An isoleucine on an exposed strand is the landmark of this site on a putative glycosidase from Klebsiella. A 70-residue minibinder pairs its first strand with that strand and lays its first helix alongside.

Target sequence: MIVELVIQHTSAQHPWFQAARRDPRSPWRPYYLWADRPPENDDPPMFPGVEESVWRWDEQAGQYYRHMFYHHEPDLNLAHPPVIAEIENIITFWLQAGVSGFRLDAASHLVKQAGKGDETRGYPLLTHLRQVVQRLNPDAILLGEVDVAVEDYRHYFGPGRSAADGA

Starting binder: SLEEELLRLLIEALREAKARGKDGPRVVHLFVSKAMYEKFSDSFKERLEDLRREYNSSRRVAFAIDISDN

Computed backbone of the complex, before any changes:
């Protein structure tokens, strides 16, 4: 069984986001991306015409939060180490349950966020997640989709380089 | 079976990437160990190569198989 991991965002109803929006001192506040006003030159929304911006004002929090997709799917802060630890716990749980591997949903957006808009700087996150999976189960499969040119991805692979060149 | 599930997921991911055009991902990666890759049936490996040939010609979306030595 291959499990799809949705780690780019949570539901706005998730207990983490609810705790984060209630109190700026909440341990879960840094799990999400907050701003007093939308940054200039941020990404266009994934669904233009449905969402006008990747930033939405939250009356309860008194700040904007980021959502690449729908506004009811706030982005997780992948630069915050406790968020990465939660992702590793999820991976561990499923591998211990006997799953064969994972599909990383929206992996291109994970890599882009981790690289602060530069996908080539975000590959260390994907490499890290692959290493966590393989350490826990060497036979586990990982499927990811990334938004870099085919020639560029070769610069950021970890050990065990691909035979994509016929080698 | 795992091969059937994985093939369905790969085809779905590649088709979605192609349909999204410039706004979608450009590379679909399959990460697998050498030991696991060698357990794949010959027919499944042939299907994987058919997918690579199909998407390599598009220039828009590539399918990469990353085989680790672990």

All structures and binding outcomes here are computed, with nothing measured in the lab. M1, I2, M46 and residues numbered 100 or above belong to the target; all others named are the binder's.

## F31M+S33T

On the binder's first strand, F31 lies against the target's L126, R130 and L142, and S33 hydrogen-bonds to P138's backbone. How does F31M+S33T stack up against the start? Ahead in predicted binding, so it becomes the running best. M31 trades L126 for L143 and F157, while T33 keeps the bond and adds packing against Q134 and P138. Methionine's flexibility or threonine's extra methyl may improve the fit.

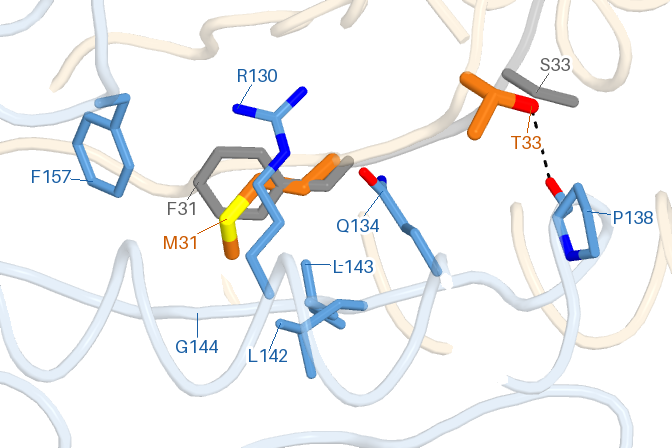
F31M+S33T appears with old side chains gray, new ones orange, and target residues including P138, L143 and F157 blue. Dashes in these pictures mark polar contacts in a single prediction; some don't hold up in repeat predictions, and the text doesn't count them.

## E5K+I67K

E5, on the first helix, touches the target's M1 and I2; I67, on the second strand, grazes R130 and R161. Which is predicted to bind more tightly, E5K+I67K or the running best? Neither, so the variant is set aside. K5 lets go and K67 reaches G166, suggesting that E5's contacts are dispensable.

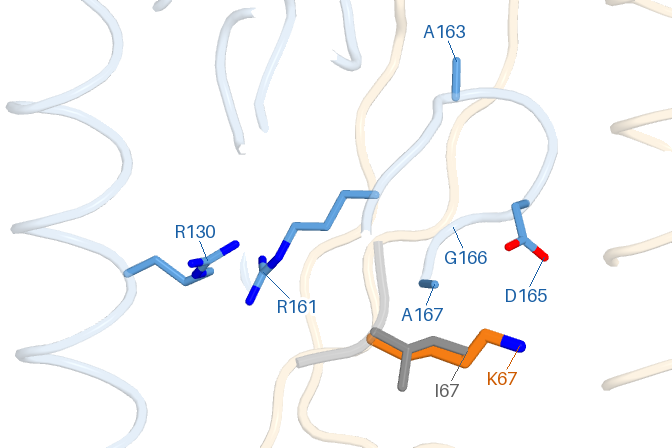
I67K is shown with target R130, R161 and G166.

## L2G+E16D

In the first helix, L2 nestles against the target's I2, S100 and I141, and E16 forms a salt bridge with R103. Is the binder worse after L2G+E16D? Yes, it is predicted to bind worse. Both positions lose contact, as does E5. Glycine has no side chain to bury, and aspartate may be too short to reach.

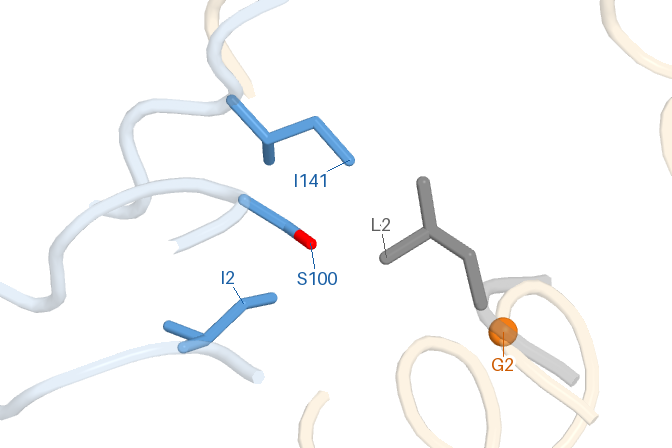
L2G is shown with target I2, S100 and I141.

## R26Y+A64I+I67Q

On the binder's strands, R26 pairs with V146's backbone and D147's charge, A64 touches Y153, and I67 grazes R161. Is R26Y+A64I+I67Q worth it? Not for binding; no change is expected. Y26 merely rests on D147, but new salt bridges from E12 to R103 and R20 to E145 may compensate.

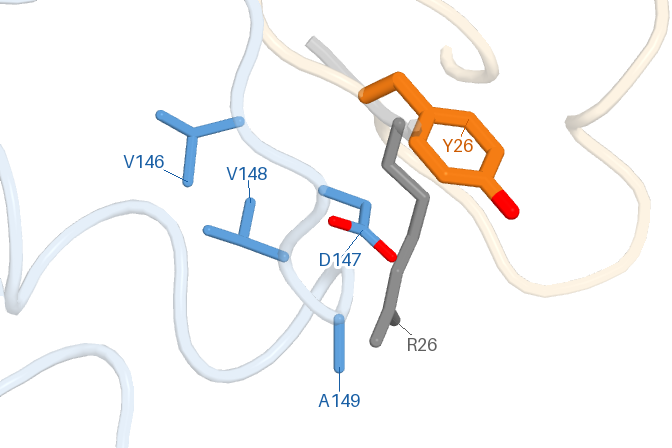
R26Y is shown with target V146 and D147.

## L9E+R60Q

L9, in the first helix, touches the target's I2; loop residue R60 has no stable partner. How does L9E+R60Q compare with the running best? Roughly level in the prediction. E9 still meets I2 and adds a salt bridge to R103, perhaps offsetting the loss of a hydrophobic side chain.

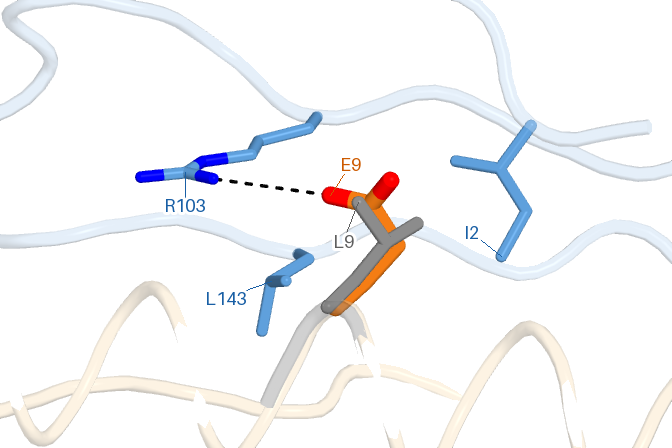
L9E is shown with target I2 and R103.

## L2Q+H29T+L30E

L2 covers I141. On the first strand, H29 pairs with G144 and touches Y153 and F157, while L30 skims I141 through L143. Which binds more tightly, L2Q+H29T+L30E or the running best? The running best, by a large predicted margin. The variant cannot be placed reliably, so its contacts are unknown. A charge beside the hydrophobic strand is one possible cause.

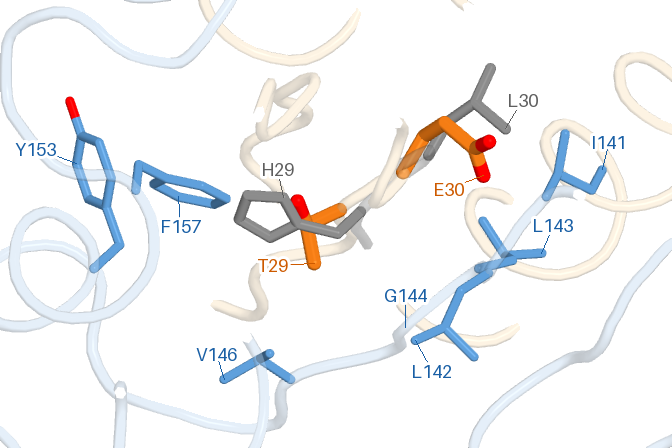
H29T+L30E is shown with target I141, L143 and Y153.

## L2T+K39N

L2 sits against the target's I2 and I141, and K39, on the second helix, forms a salt bridge with D139. Does L2T+K39N make a worse binder? Yes, far worse by prediction. Neither new residue holds the target. Shorter polar side chains probably sacrifice both packing and charge pairing, though their shares cannot be separated.

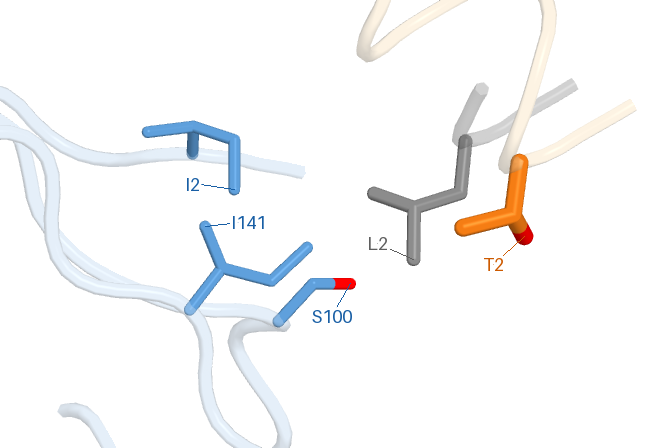
L2T is shown with target I2, S100 and I141.

## E5D+R20F+M36F

E5 holds the target's first two residues, R20 brushes its M46, and M36, on the second helix, touches D139. Is E5D+R20F+M36F worth making? Probably not; binding is predicted to fall. D5 and F20 find no lasting contact. F36 reaches I141 while L2 and L6 lose it, so the ring may crowd out the first helix.

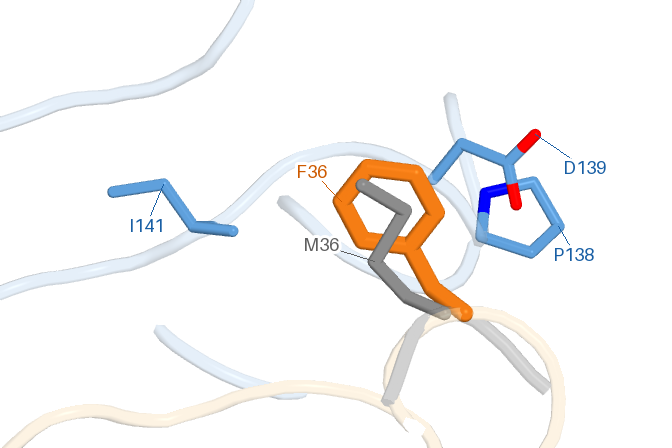
M36F is shown with target D139 and I141.

## E12T+N70Y

E12, in the first helix, only grazes R103, as the terminal N70 does Q134. Where does E12T+N70Y stand against the running best? About level in predicted binding. T12 sits free, while Y70 hydrogen-bonds to R130 and lies against Q131 and Q134. Contacts from a potentially mobile chain end may be worth little.

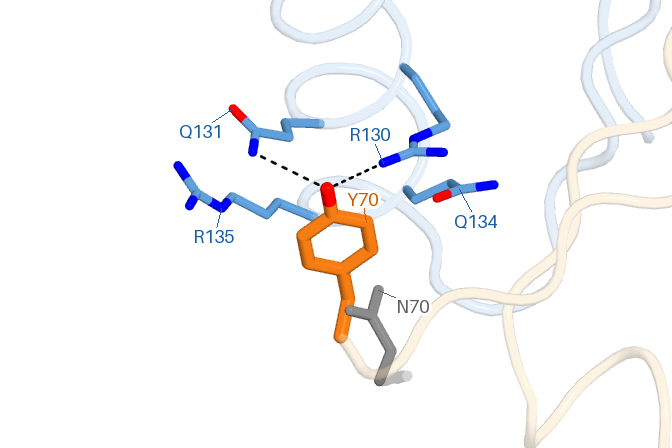
N70Y is shown with target R130, Q131 and Q134.

## A13Y+V27P+D66N

Helical A13 skims R103 and E145; on the strands, V27 pairs with V146's backbone and D66 with R130's charge. Which binds more tightly, A13Y+V27P+D66N or the running best? The prediction favors the running best by far. Y13 presses in between R103 and E145, N66 loses the salt bridge, and P27 loses the backbone bond. Proline, lacking an amide hydrogen, is a likely culprit, although tyrosine's bulk may contribute.

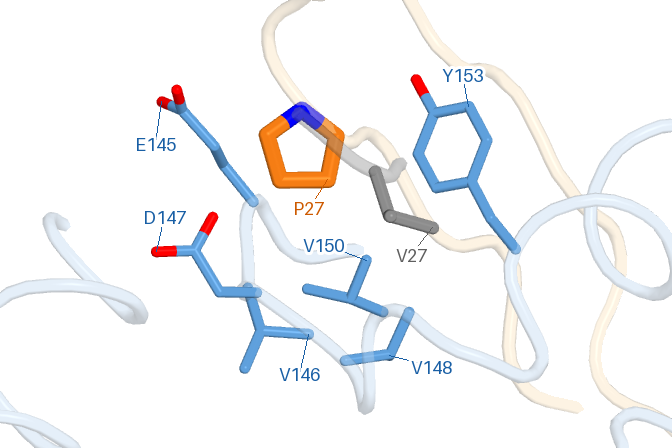
V27P is shown with target V146 and D147.

## V27F+D66L

V27 also lies against Y153, and D66 against F157. Is the binder worse after V27F+D66L? No, predicted binding is about the same. F27 keeps the V146 backbone bond and touches V148, V150 and Y153, while L66 gives up R130. That suggests strand pairing matters more than this salt bridge.

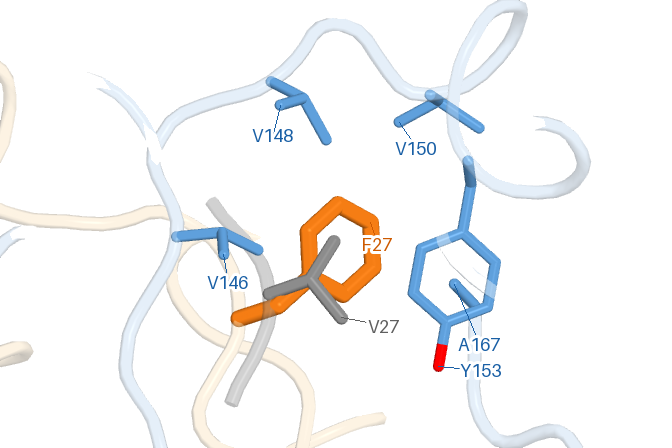
V27F is shown with target V146, V150 and Y153.

## A13S+R52N+R60E

A13 lies close to R103 and E145, whereas R52, in the third helix, and R60 have no stable partners. Does A13S+R52N+R60E pay off? No change in binding is expected. S13 hydrogen-bonds to both charged neighbors and N52 touches A164. The new bonds may simply replace bonds to water.

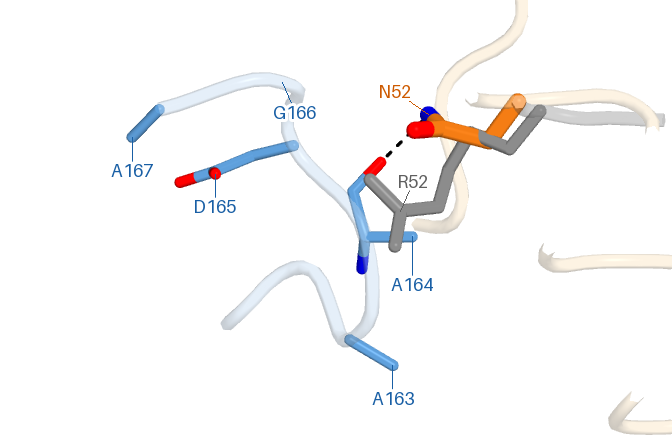
R52N is shown with target A163, A164 and D165.

## L9Y+L10F+I67T

The first helix's L9 and L10 touch the target's I2 and L143 respectively, and I67 grazes R161. How does L9Y+L10F+I67T stack up? Roughly level with the running best in modelled binding. Both rings meet L143, Y9 hydrogen-bonds to E145, and T67 stays peripheral. Losing E16's salt bridge may cancel any gain.

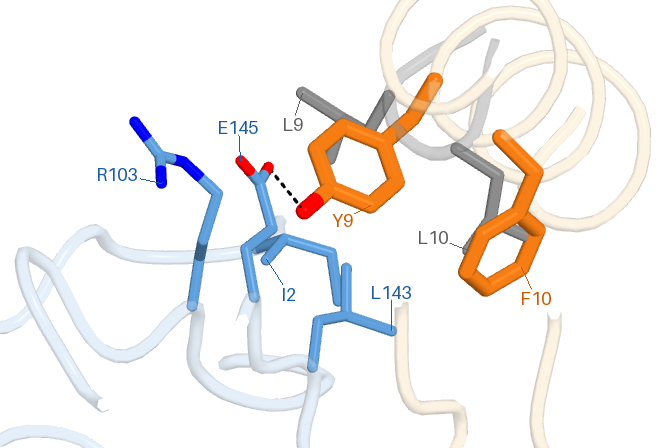
L9Y+L10F is shown with target R103, L143 and E145.

## L9F+V32F

L9 touches the target's I2, and V32, on the first strand, rests on I141. Which binds more tightly, L9F+V32F or the running best? The running best is predicted to lead by far. No trustworthy arrangement emerges for the variant. Since position 9 has accepted tyrosine, crowding at 32 is the likelier cause.

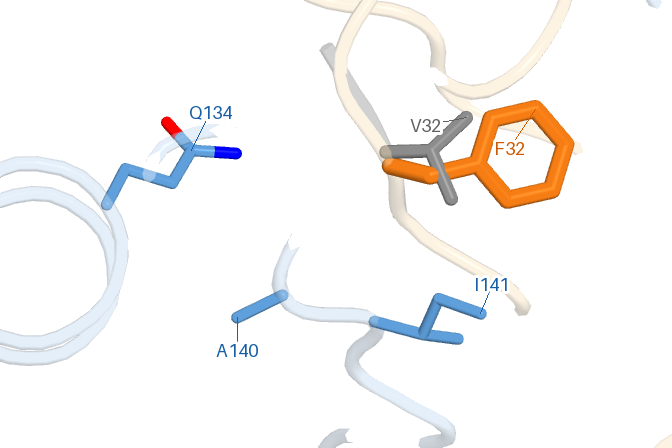
V32F is shown with target Q134, A140 and I141.

## E5Q+M31I+I65F

E5 holds the target's M1 and I2, M31 touches R130, L142, L143 and F157, and second-strand I65 is unengaged. Is E5Q+M31I+I65F a worse binder? No, it is expected to bind about equally. Q5 loosens and I31 loses R130 and L143 but keeps its backbone bond to L142. F65's new pairing with A163 may compensate.

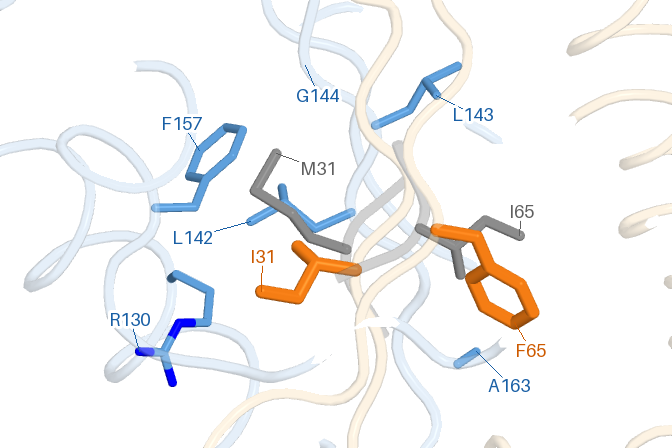
M31I+I65F is shown with target L142, F157 and A163.

## L9K+V32Q+R60K

L9 meets the target's I2, V32 meets I141, and R60 sits free. Is L9K+V32Q+R60K worthwhile? Probably not; weaker binding is predicted. K9 retains I2 and K60 stays free, but Q32 leaves I141. Position 32 seems to suit a compact hydrophobic residue better than a polar or bulky one.

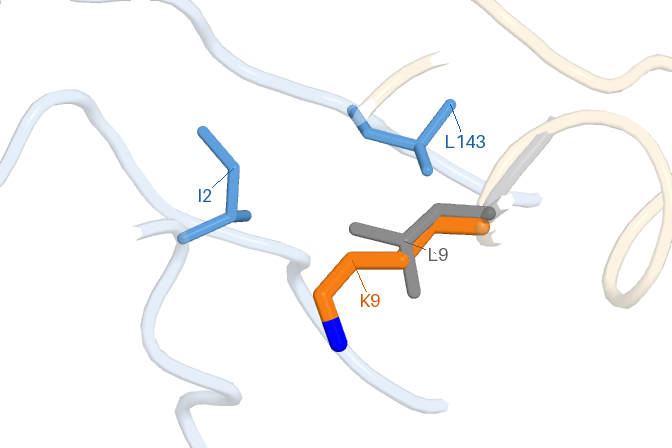
L9K is shown with target I2 and L143.

## L30Y+I65M

L30 lightly touches I141 through L143, and I65 has no regular partner. How does L30Y+I65M fare against the running best? Far behind in predicted binding. M65 stays unengaged, while Y30 settles onto I141 and L143. L2 loses I141, and L10 and M31 lose L143, so the ring probably disrupts existing packing.

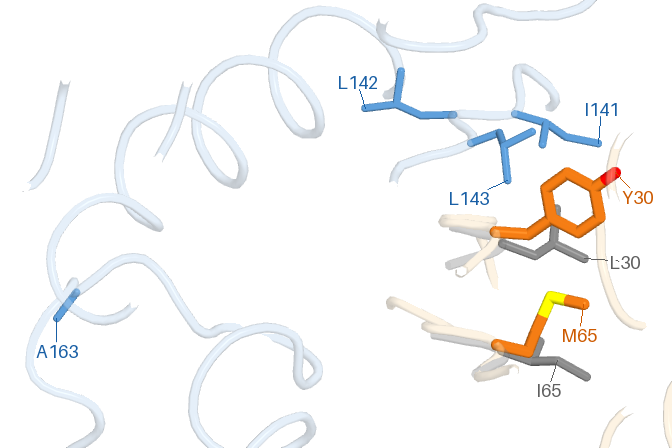
L30Y+I65M is shown with target I141, L143 and A163.

## E16Q+G24R+M36L

E16 pairs with R103, loop residue G24 grazes D147, and M36 touches D139. Which binds more tightly, E16Q+G24R+M36L or the running best? The variant is predicted to, and it becomes the running best. Q16 hydrogen-bonds to R103, L36 keeps D139, and R24 forms a salt bridge with E119. The binder shifts, bringing A17 and R20 onto E145. A better charge match with this acidic patch is plausible, but no replacement is tested alone.

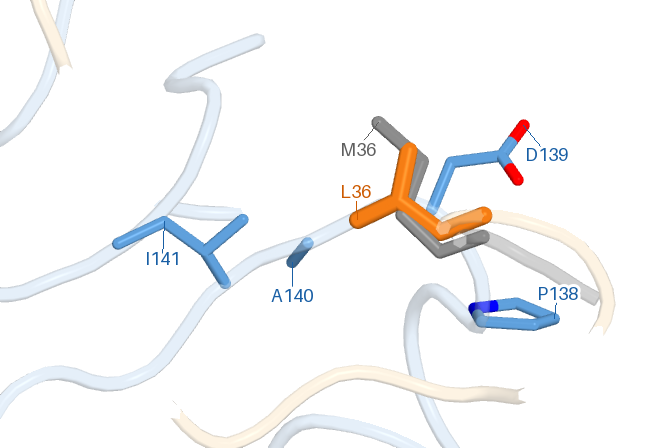
M36L is shown with target D139 and I141.

## Q16R+A17Q+R52N

Q16 now bonds to R103 and A17 rests on E145, while R52 sits free. Is the binder worse after Q16R+A17Q+R52N? Yes, predicted binding drops. The binder shifts, and Q17 and N52 have no stable partners. R16 gains E145 as R20 loses it, and sits near the positive R103, which probably repels it.

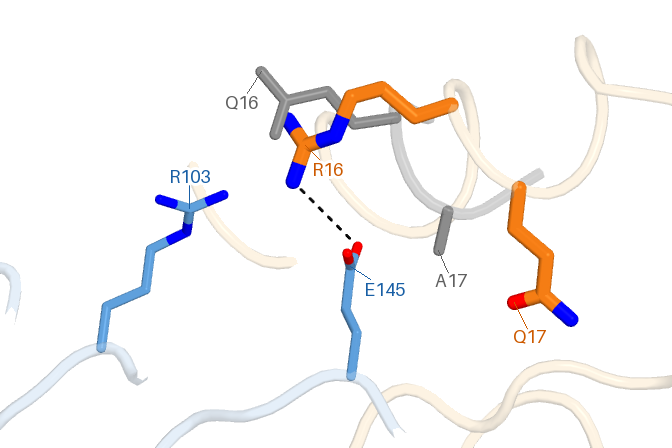
Q16R+A17Q is shown with target R103 and E145.

## What the target wants

The overall best carries F31M+S33T and E16Q+G24R+M36L, with a confidently modelled interface and better predicted binding than the start.

Final binder: SLEEELLRLLIEALRQAKARGKDRPRVVHLMVTKALYEKFSDSFKERLEDLRREYNSSRRVAFAIDISDN

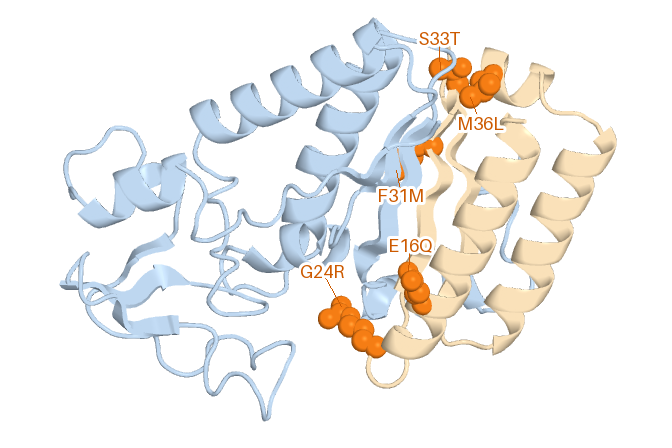
The final complex shows the target pale blue, the binder pale orange, and side chains changed from the start as orange spheres.

The predictions favor a binder strand whose positions 27, 29 and 31 pair with the backbone of the target's V146, G144 and L142. Around I141 and L143, they favor moderately sized hydrophobic residues: L30, M31 and V32, backed by helical leucines at 6 and 10, with L2 against the target's I2. At one end, T33, L36 and K39 suit P138 and D139. At the other, the favored design sets neutral Q16 beside R103 and arginines 20, 24 and 26 against the acidic E119, E145 and D147.

Because replacements come in groups, preferences at single positions remain inferences. The predictions tolerate variety at 60 and 67, but argue against glycine or polar residues at 2, arginine at 16, proline at 27, charge at 30, glutamine at 32, and aromatic rings at 30, 32 or 36.